# An antibody Fv against a Paracoccaceae phage tail assembly chaperone

The target, a phage tail assembly chaperone or one domain of it: MLKIIKNPTFKTSVRVFVPVDNGQTEQTFTVEFRALTRSEAASFDAVSAEGADEFLRRIVVGWEGAVDSDGDAFEYSAANLDTLIDIPFVRQALTTAYFSATSGVKAAKRGN

The starting Fv, with heavy (H:) and light (L:) chains each numbered sequentially: VH: QVQLQQSGPELVRPGASVKMSCKASGYTFTGYYMHWVKQRPGQALEWIGMINPGTGTATLNQKFRGKATLNVDKSSNTAYMQLSSLTSEDSAVYYCARKDFAIYYWGQGTTLTVSS VL: DIQMTQSPASLSASVGETVTITCRASENIYNSLTWYQQKQGKSPQLLVYNSDLLEEGVPSRFSGSGSGTQFSLKINSLQPEDFGGYFCQHQYTNILTFGGGTKLEVK

Computed backbone of the complex, before any changes:
């Protein structure tokens, strides 16, 4: 039985591929996303930097498991989200995890 | 399940100090800041500060510098707040709180009464 | 710091009425606003986070709206258990900043 929820929230592990010498290393954290309807997503200007940032601010509503360079908790806040989405490989990881989770295909198969 | 269990009510005289506790369970204690909040009767909540339980490093609201001292005991998963040089202005309910994703979990509060 | 201005400070209403409480931020906080209910002698209880996301178990008569600097909590068809305290908090940073609160009393 399908229960209609317009904007469900969900938590998923986000795989971040951090650049290192001659490669990448995988790090993960758990992000809470809100799913947008197609019409809501279409309201963002995905081509502009500002529109892409606004989209990410709308879909990312919390996280756990992030630390700063000193090992201090890097807890969710709107200001800390702005820091994360300014980092290209974090920005990419968030985008990938969101669309993988909302595509309607089993996420594990798509994540390879 | 996340739980924050605070110590019982305190009745103290002006000029004394008091130490109250917040025992955490249901999560990795050292992975999250512990916040402390003051609420006087009929008044708004005020942020006192926060402590990193992993490092013991505290950040205080400037209004509470010299009034509040924050500490942790990692072995018992307990955060502590000490209030010094108590006056009637310190009579309030004090809460501990911890963020989980986007939301805060709150302790039940500790009532402090400062009375002559 | 980002100031939060909440209004009204007190509000009298009857069961079945609809009420609206507002919070204004001194700066753009996007959607980083949380609403709490607080009954006398109790810790805050979450109602709404991220401006309009209703916490699980909160009745659908509660709704949040707004973005940027102006936010509202609406309670449709008040029930006896809805009387009490309400306040907002922003989450733009990890410094906890609260609105002044609203005391919702039965008329």
């Amino acid at each position: 039985m399908l229960k209609i929820i317009k904007n469900p929230t969900f938590k998923t592990s986000v795989r971040v591929f951090v650049p290192v010498d001659n490669g990448q290393t995988e790090q993960t954290f758990t992000v809470e996303f809100r799913a947008l309807t197609r019409s809501e997503a279409a309201s963002f200007d995905a081509v502009s930097a500002e529109g892409a940032d606004e989209f990410l601010r709308r879909i990312v509503v919390g996280w756990e498991g992030a630390v700063d360079s000193d090992g201090d908790a890097f807890e969710y806040s709107a200001a800390n989200l702005d820091t994360l989405i300014d980092i290209p490989f974090v920005r990419q990881a968030l985008t990938t995890a969101y669309f993988s989770a909302t595509s309607g295909v089993k996420a594990a198969k798509r994540g390879n | 399940q996340v739980q924050l269990q605070q110590s019982g009510p305190e009745l103290v005289r002006p000029g004394a100090s008091v130490k109250m506790s917040c025992k955490a369970s249901g999560y990795t204690f050292t992975g999250y800041y512990m916040h402390w909040v003051k609420q006087r009767p009929g008044q708004a909540l005020e942020w006192i500060g926060m402590i990193n339980p992993g490092t013991g490093t505290a950040t205080l609201n400037q209004k509470f510098r010299g009034k509040a001292t924050l500490n942790v005991d990692k072995s018992s998963n307990t955060a502590y707040m000490q209030l010094s040089s108590l006056t009637s202005e310190d009579s309030a309910v004090y809460y501990c709180a911890r963020k989980d994703f986007a939301i805060y979990y709150w302790g039940q509060g500790t009532t402090l009464t400062v009375s002559s | 710091d980002i100031q939060m201005t909440q209004s009204p400070a007190s509000l009298s209403a009857s069961v079945g009425e609809t009420v609206t409480i507002t919070c204004r931020a001194s700066e753009n906080i996007y959607n980083s606003l949380t609403w709490y209910q607080q009954k006398q002698g109790k810790s805050p209880q979450l109602l709404v986070y991220n401006s309009d996301l209703l916490e699980e178990g909160v009745p659908s008569r509660f709704s949040g709206s707004g973005s940027g600097t102006q936010f509202s909590l609406k309670i449709n068809s008040l029930q006896p258990e809805d009387f009490g305290g309400y306040f907002c908090q922003h989450q733009y940073t990890n410094i906890l900043t609260f609105g002044g609160g609203t005391k919702l009393e039965v008329k």

Every structure here is computed, and each substitution's effect is inferred from a predicted interface, so nothing has been measured.

## The heavy-chain loops

We begin with H:G54->N in CDR-H2, where the glycine has no steady contact with the target. The mutant is a better predicted binder and becomes the running best. The asparagine only grazes the target's D72, so contacts explain little of the gain.

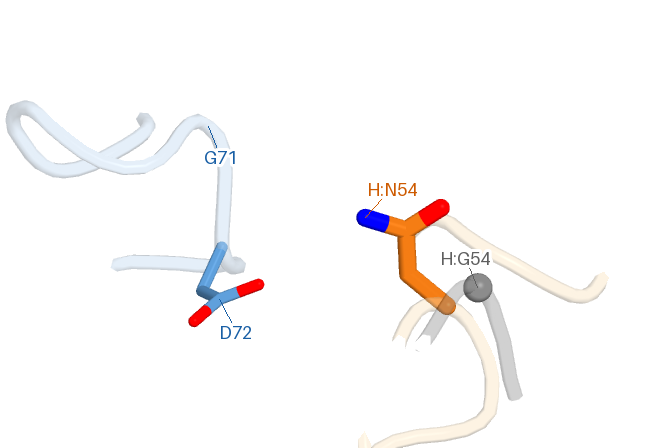
H:G54->N near G71 and D72, with the old side chain in gray, the new in orange and target residues in blue. Dashes in these pictures mark polar contacts in a single prediction; a bond that most other predictions lack is treated as absent in the text.

Next comes H:K99->Q in CDR-H3, where the lysine hydrogen-bonds to the backbone of target Y76. Predicted binding is sharply reduced, and we keep the lysine. The mutant has no reliable pose to inspect, but losing a positive charge beside an acidic surface may be costly.

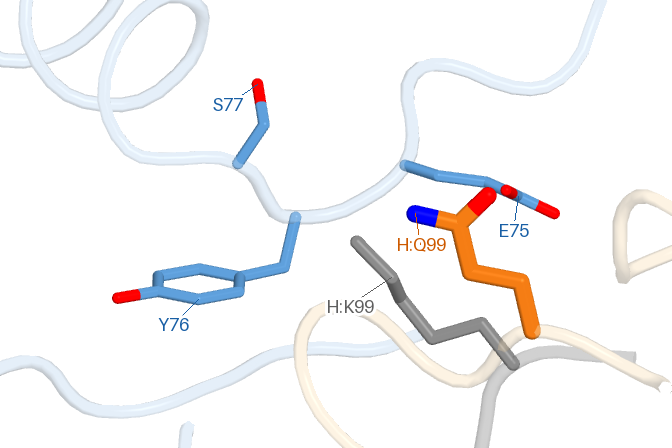
H:K99->Q, laid onto the earlier pose, with E75, Y76 and S77.

Now take H:Y32->F/L:Y92->S/L:N94->T. H:Y32 hydrogen-bonds to E64, L:Y92 lies against A78 and A79, and L:N94 brushes the loop around Y76. This mutant ranks far lower. Phenylalanine cannot make the E64 bond, serine gives up the alanine contacts, and threonine has no steady partner. Any of these could contribute.

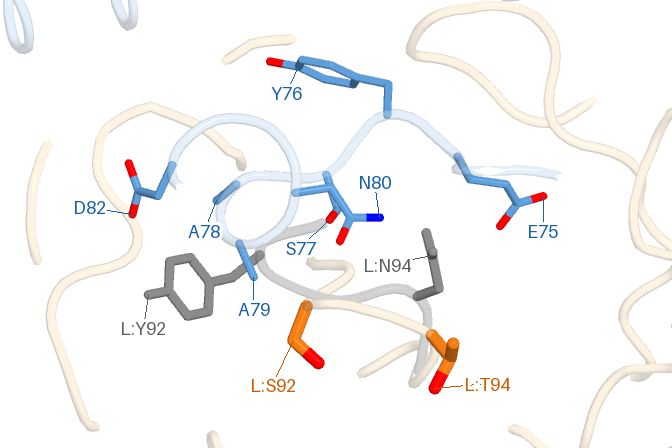
L:Y92->S/L:N94->T beside target residues E75 to N80 and D82.

With H:K99->Q/H:D100->S, we replace both the lysine that bonds to Y76 and an aspartate sitting close to the target's E64. The pair is superior by the score and is carried forward. Glutamine keeps the Y76 backbone bond and rests on E75, while serine hydrogen-bonds to E64. The same glutamine did badly alone, so the serine makes the difference here. Plausibly, the lysine is dispensable once there is no neighboring acid to offset.

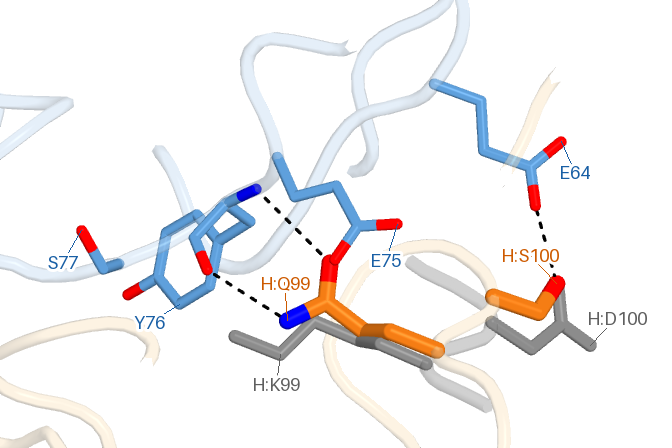
H:K99->Q/H:D100->S with E64, E75, Y76 and S77.

Consider H:N52->S/H:T57->R/L:N31->Y. H:N52 hydrogen-bonds to D72, H:T57 has no steady partner, and L:N31 just reaches the target's R57 and R58. Predicted binding is improved, giving us a new running best. Serine keeps the D72 bond, arginine forms salt bridges with D70 and D72, and tyrosine lies against both target arginines. H:N54 and H:T55 also gain hydrogen bonds to the G71–D72 turn. Charge matching and added packing are both plausible causes, and we cannot separate them.

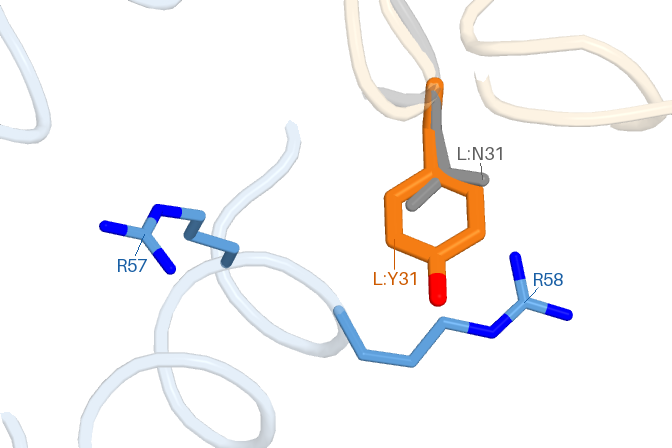
L:N31->Y beside the target's R57 and R58.

In H:Y33->D/H:A102->I/H:Y104->W, the original residues rest on A73 and E75, rest on Y76, and skim E75, respectively. The result is a much poorer predicted binder. Isoleucine reaches V61 and tryptophan finds no steady contact, while aspartate puts a negative charge beside E75, which loses its bond to H:H35. That repulsion is a likely suspect.

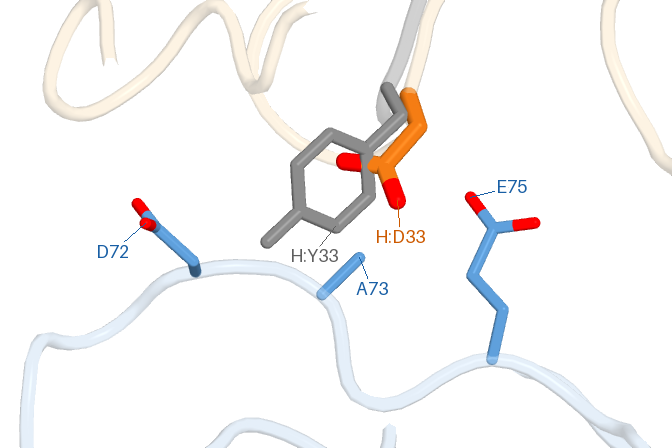
H:Y33->D with D72, A73 and E75.

## The target's strands and nearby arginines

We turn to H:Y32->R/H:F101->W/L:S51->A. The tyrosine bonds to E64, the phenylalanine lies across K11, T30 and G62 to E64, and the serine hardly reaches R58. The mutant ranks about level, so the running best stands. Arginine forms a salt bridge with E64, tryptophan covers much the same strand surface, and alanine loses touch. The main roles seem preserved.

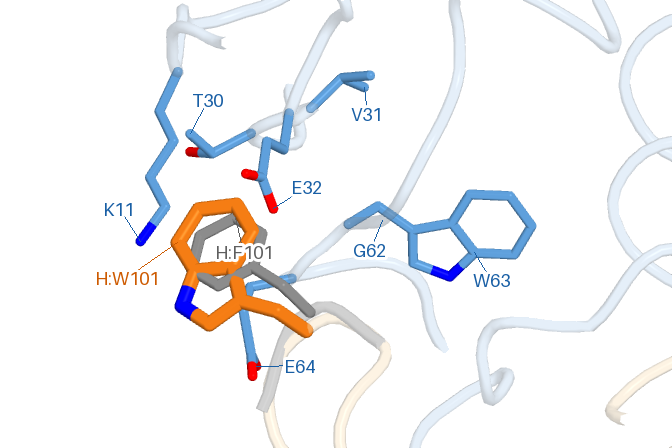
H:F101->W against K11, T30 to E32, and G62 to E64.

The substitutions H:G31->P/L:D52->E/L:L53->I alter a glycine grazing A73, an aspartate paired with R34 and R58, and a leucine against N7, T9, R34 and V61. Predicted binding is essentially unchanged. The conservative light-chain swaps keep the salt bridges and most of the packing. Proline adds contacts with V67, D72 and A73, but H:Y32 lets go of E64, perhaps cancelling any gain.

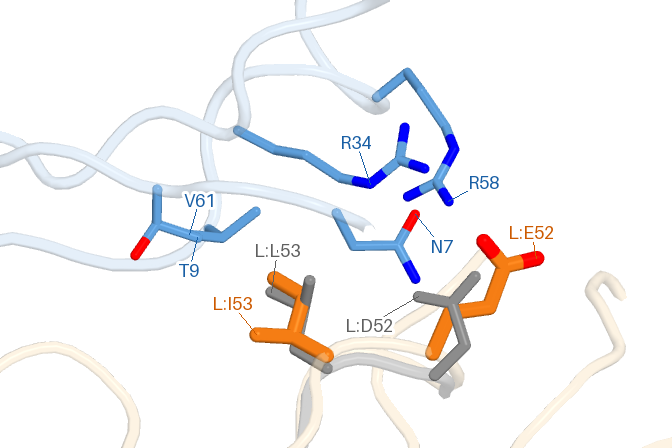
L:D52->E/L:L53->I with N7, T9, R34, R58 and V61.

What about H:H35->Q/L:N50->E/L:L53->E? The histidine bonds to E75, the asparagine bonds to R34, and both light-chain residues touch V61. This mutant is far inferior by the score. L:E53 gains a salt bridge with R34 but leaves V61, L:E50 trades its R34 bonds for one to Y76, and glutamine scarcely reaches E75. Crowding acids around a hydrophobic valine may cost more than a salt bridge repays.

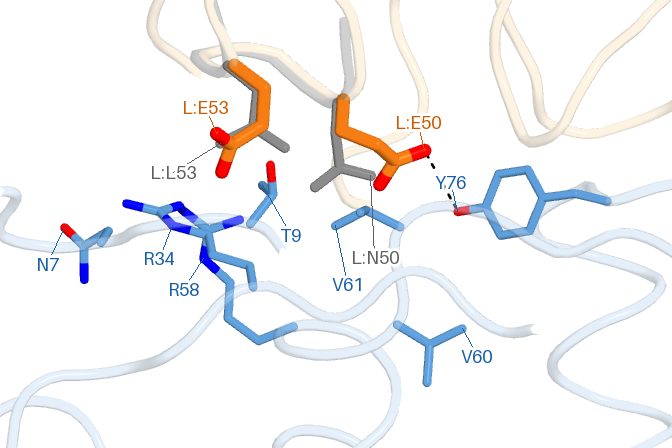
L:N50->E/L:L53->E around R34, R58, V61 and Y76.

Then we have H:Y104->H/L:Y31->E/L:S32->V. H:Y104 and L:S32 lightly touch E75 and A78, respectively, while L:Y31 lies on R57 and R58. The ranking hardly moves. Glutamate pairs with R34 and R58, valine meets Y76 and A78, and histidine has no steady contact. H:F101 loses its backbone bonds, so gains and losses may balance.

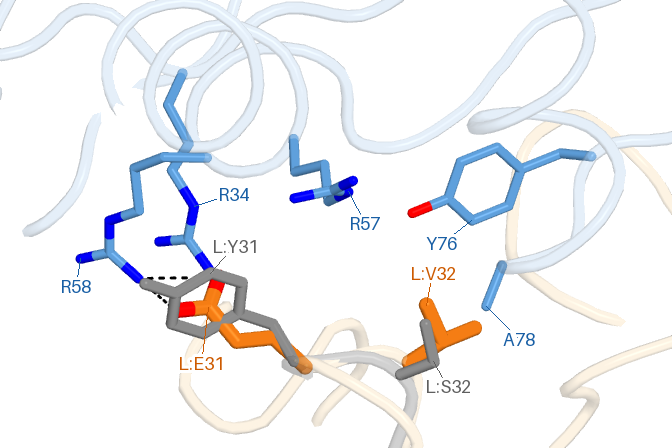
L:Y31->E/L:S32->V with R34, R57, R58, Y76 and A78.

## The target loop from D70 to A79

H:Y104->F/L:Q91->K changes the tyrosine skimming E75 and a glutamine whose backbone bonds to A78. Predicted binding stays about the same. Phenylalanine makes no steady contact, while lysine pairs with E75 and bonds to the Y76 backbone. Backbone bonds to A78 disappear, which may offset the new salt bridge.

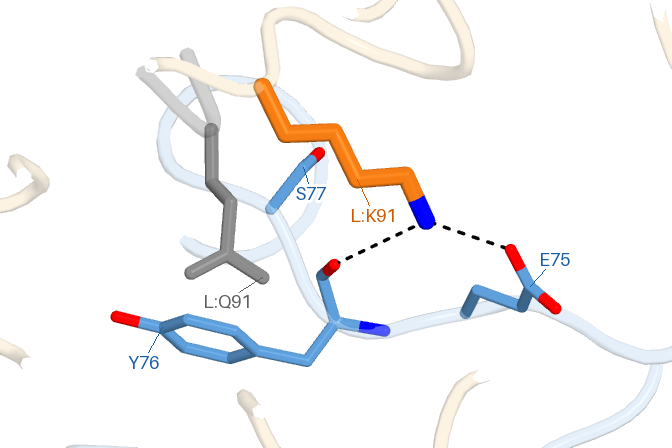
L:Q91->K with E75, Y76 and S77.

In H:G31->R/H:T55->S/L:Y92->H, the glycine grazes A73, the threonine bonds to D72, and the tyrosine holds A78 and A79 through packing and backbone bonds. The score is much as before. Arginine still only grazes A73, and serine keeps the D72 bond. Histidine loses most of the tyrosine's contacts, though new bonds from L:Q91 to E75 and L:T93 to S77 may compensate.

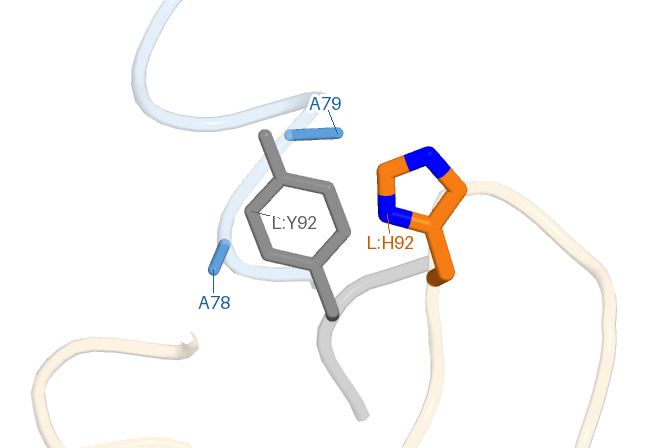
L:Y92->H beside A78 and A79.

Our next mutant, H:T55->R/L:Y31->Q/L:Q91->N, replaces residues touching D72, the R57–R58 pair and A78, respectively. It is neither a better nor a poorer predicted binder. The new arginine pairs with D70 and D72, but H:R57 shifts from D70 to D68, suggesting that the two compete. Glutamine loosens the contact with the target arginines, and asparagine keeps the A78 backbone bond.

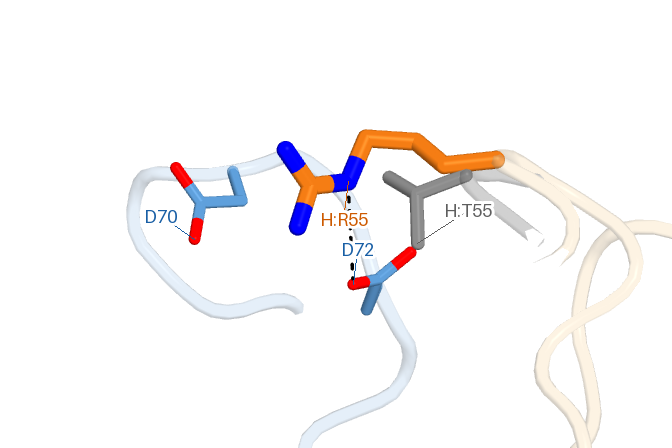
H:T55->R with D70 and D72.

H:G31->W stands alone, at the glycine that just reaches A73. Predicted binding is unchanged. Even this large ring only brushes A73, so the position probably lies at the rim, with room to spare.

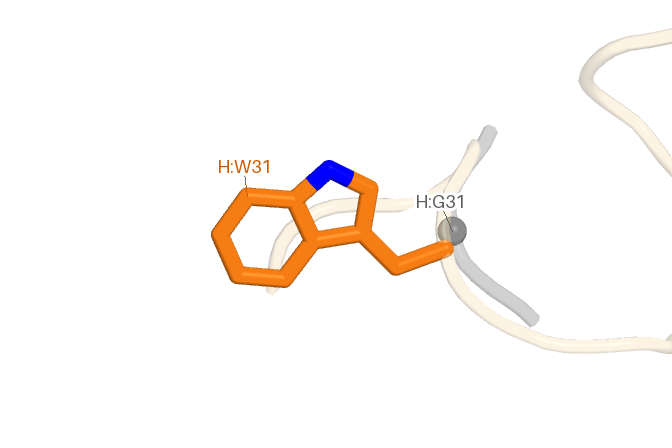
H:G31->W, with no target residue close enough to draw.

Now comes H:N54->D/L:Y31->F/L:Y92->P. The asparagine bonds to G71 and D72, L:Y31 covers R57 and R58, and L:Y92 holds A78 and A79. The mutant ranks much lower. Aspartate loses contact with the acidic turn, and phenylalanine keeps only R58. Proline, lacking a backbone NH to donate, loses the alanines. Both charge repulsion and lost backbone pairing could be responsible.

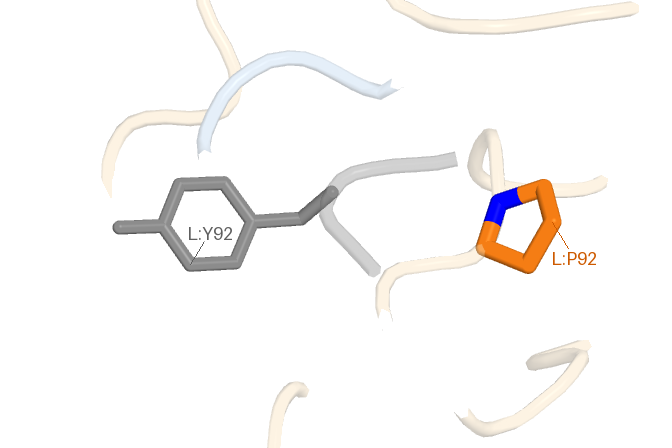
L:Y92->P, with the old binder laid onto the new pose and no target residue close enough to draw.

L:Y92->F removes only the hydroxyl from the tyrosine on A78 and A79. The ranking is about the same. Packing and backbone bonds all survive, so the hydroxyl appears unnecessary.

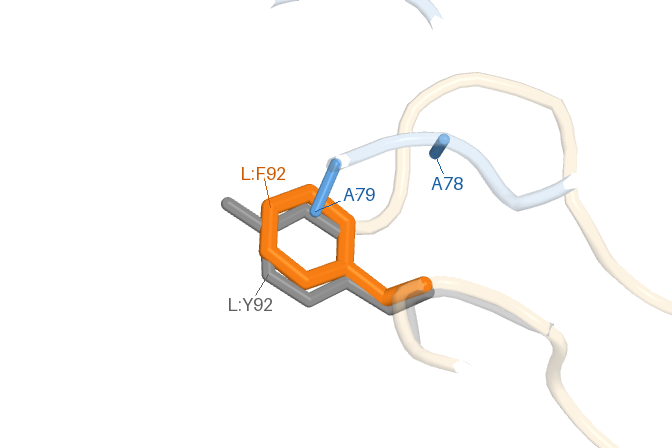
L:Y92->F with A78 and A79.

## CDR-H3 and the light-chain loops

With H:Q99->L/H:F101->W/L:D52->H, we change the glutamine bonded to Y76, the ring on the strands, and the aspartate paired with R34 and R58. Predicted binding is greatly reduced. Leucine cannot bond to the Y76 backbone, histidine replaces salt bridges with hydrogen bonds, and H:R98 loses E64. Tryptophan sits as it did when tolerated earlier, so suspicion falls on the other substitutions.

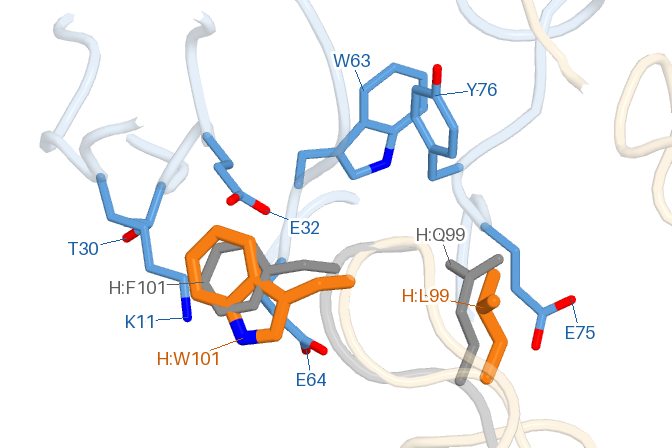
H:Q99->L/H:F101->W with K11, T30, E32, W63, E64, E75 and Y76.

In H:R98->K/L:Y30->R/L:N94->H, the arginine pairs with E64, the tyrosine rests on target R57, and the asparagine bonds to E75 and N80. This mutant ranks alongside the running best without displacing it. Lysine keeps the salt bridge, while histidine loses contact. The new arginine gains D82 and the A78 backbone but sits near the like-charged R57, probably an even trade.

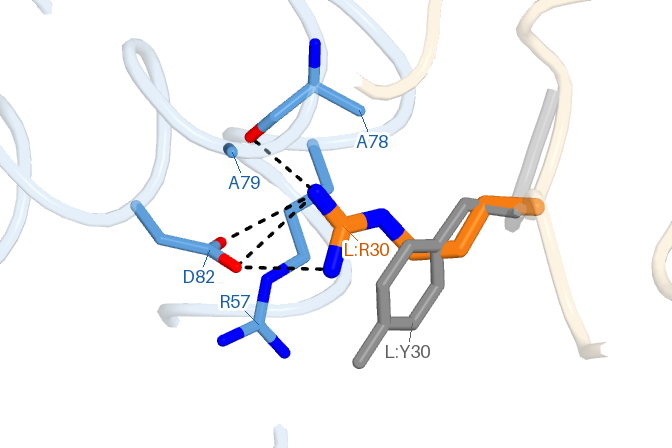
L:Y30->R with target residues R57, A78, A79 and D82.

## What this target wants

The overall best carries H:N52->S/H:G54->N/H:T57->R/H:K99->Q/H:D100->S/L:N31->Y. It ranks far higher than the start and has a confidently predicted interface.

Its sequence: VH: QVQLQQSGPELVRPGASVKMSCKASGYTFTGYYMHWVKQRPGQALEWIGMISPNTGRATLNQKFRGKATLNVDKSSNTAYMQLSSLTSEDSAVYYCARQSFAIYYWGQGTTLTVSS VL: DIQMTQSPASLSASVGETVTITCRASENIYYSLTWYQQKQGKSPQLLVYNSDLLEEGVPSRFSGSGSGTQFSLKINSLQPEDFGGYFCQHQYTNILTFGGGTKLEVK

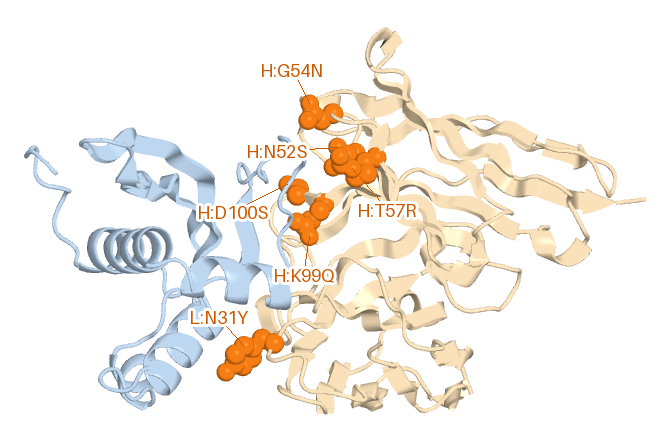
The final complex, with the target in pale blue, the binder in pale orange and the changed side chains as orange spheres.

The predictions favor hydrogen-bond donors and positive charge facing the target's acids. H:S52, H:N54, H:T55 and H:R57 surround the D70–D72 turn. E64 takes a basic residue at H:98 and a small neutral one at H:100, while H:H35 bonds to E75 and H:Q99 to the Y76 backbone.

They also favor aromatic rings at H:101 on the strands, H:33 on A73 and E75, and L:92 beside A78 and A79. Near R34 and R58, they favor an acid at L:52, with neutral L:N50 and an aliphatic L:53 covering V61. H:31 accepts very different side chains, and L:31 appears flexible too.

The substitutions to avoid mostly come from combined mutants, so individual blame is uncertain. They include acids at H:33, H:54, L:50 and L:53, serine or proline at L:92, leucine at H:99 and histidine at L:52. Glutamine at H:99 is disfavored while H:D100 remains. Extra salt bridges often bring no predicted gain when existing contacts give way.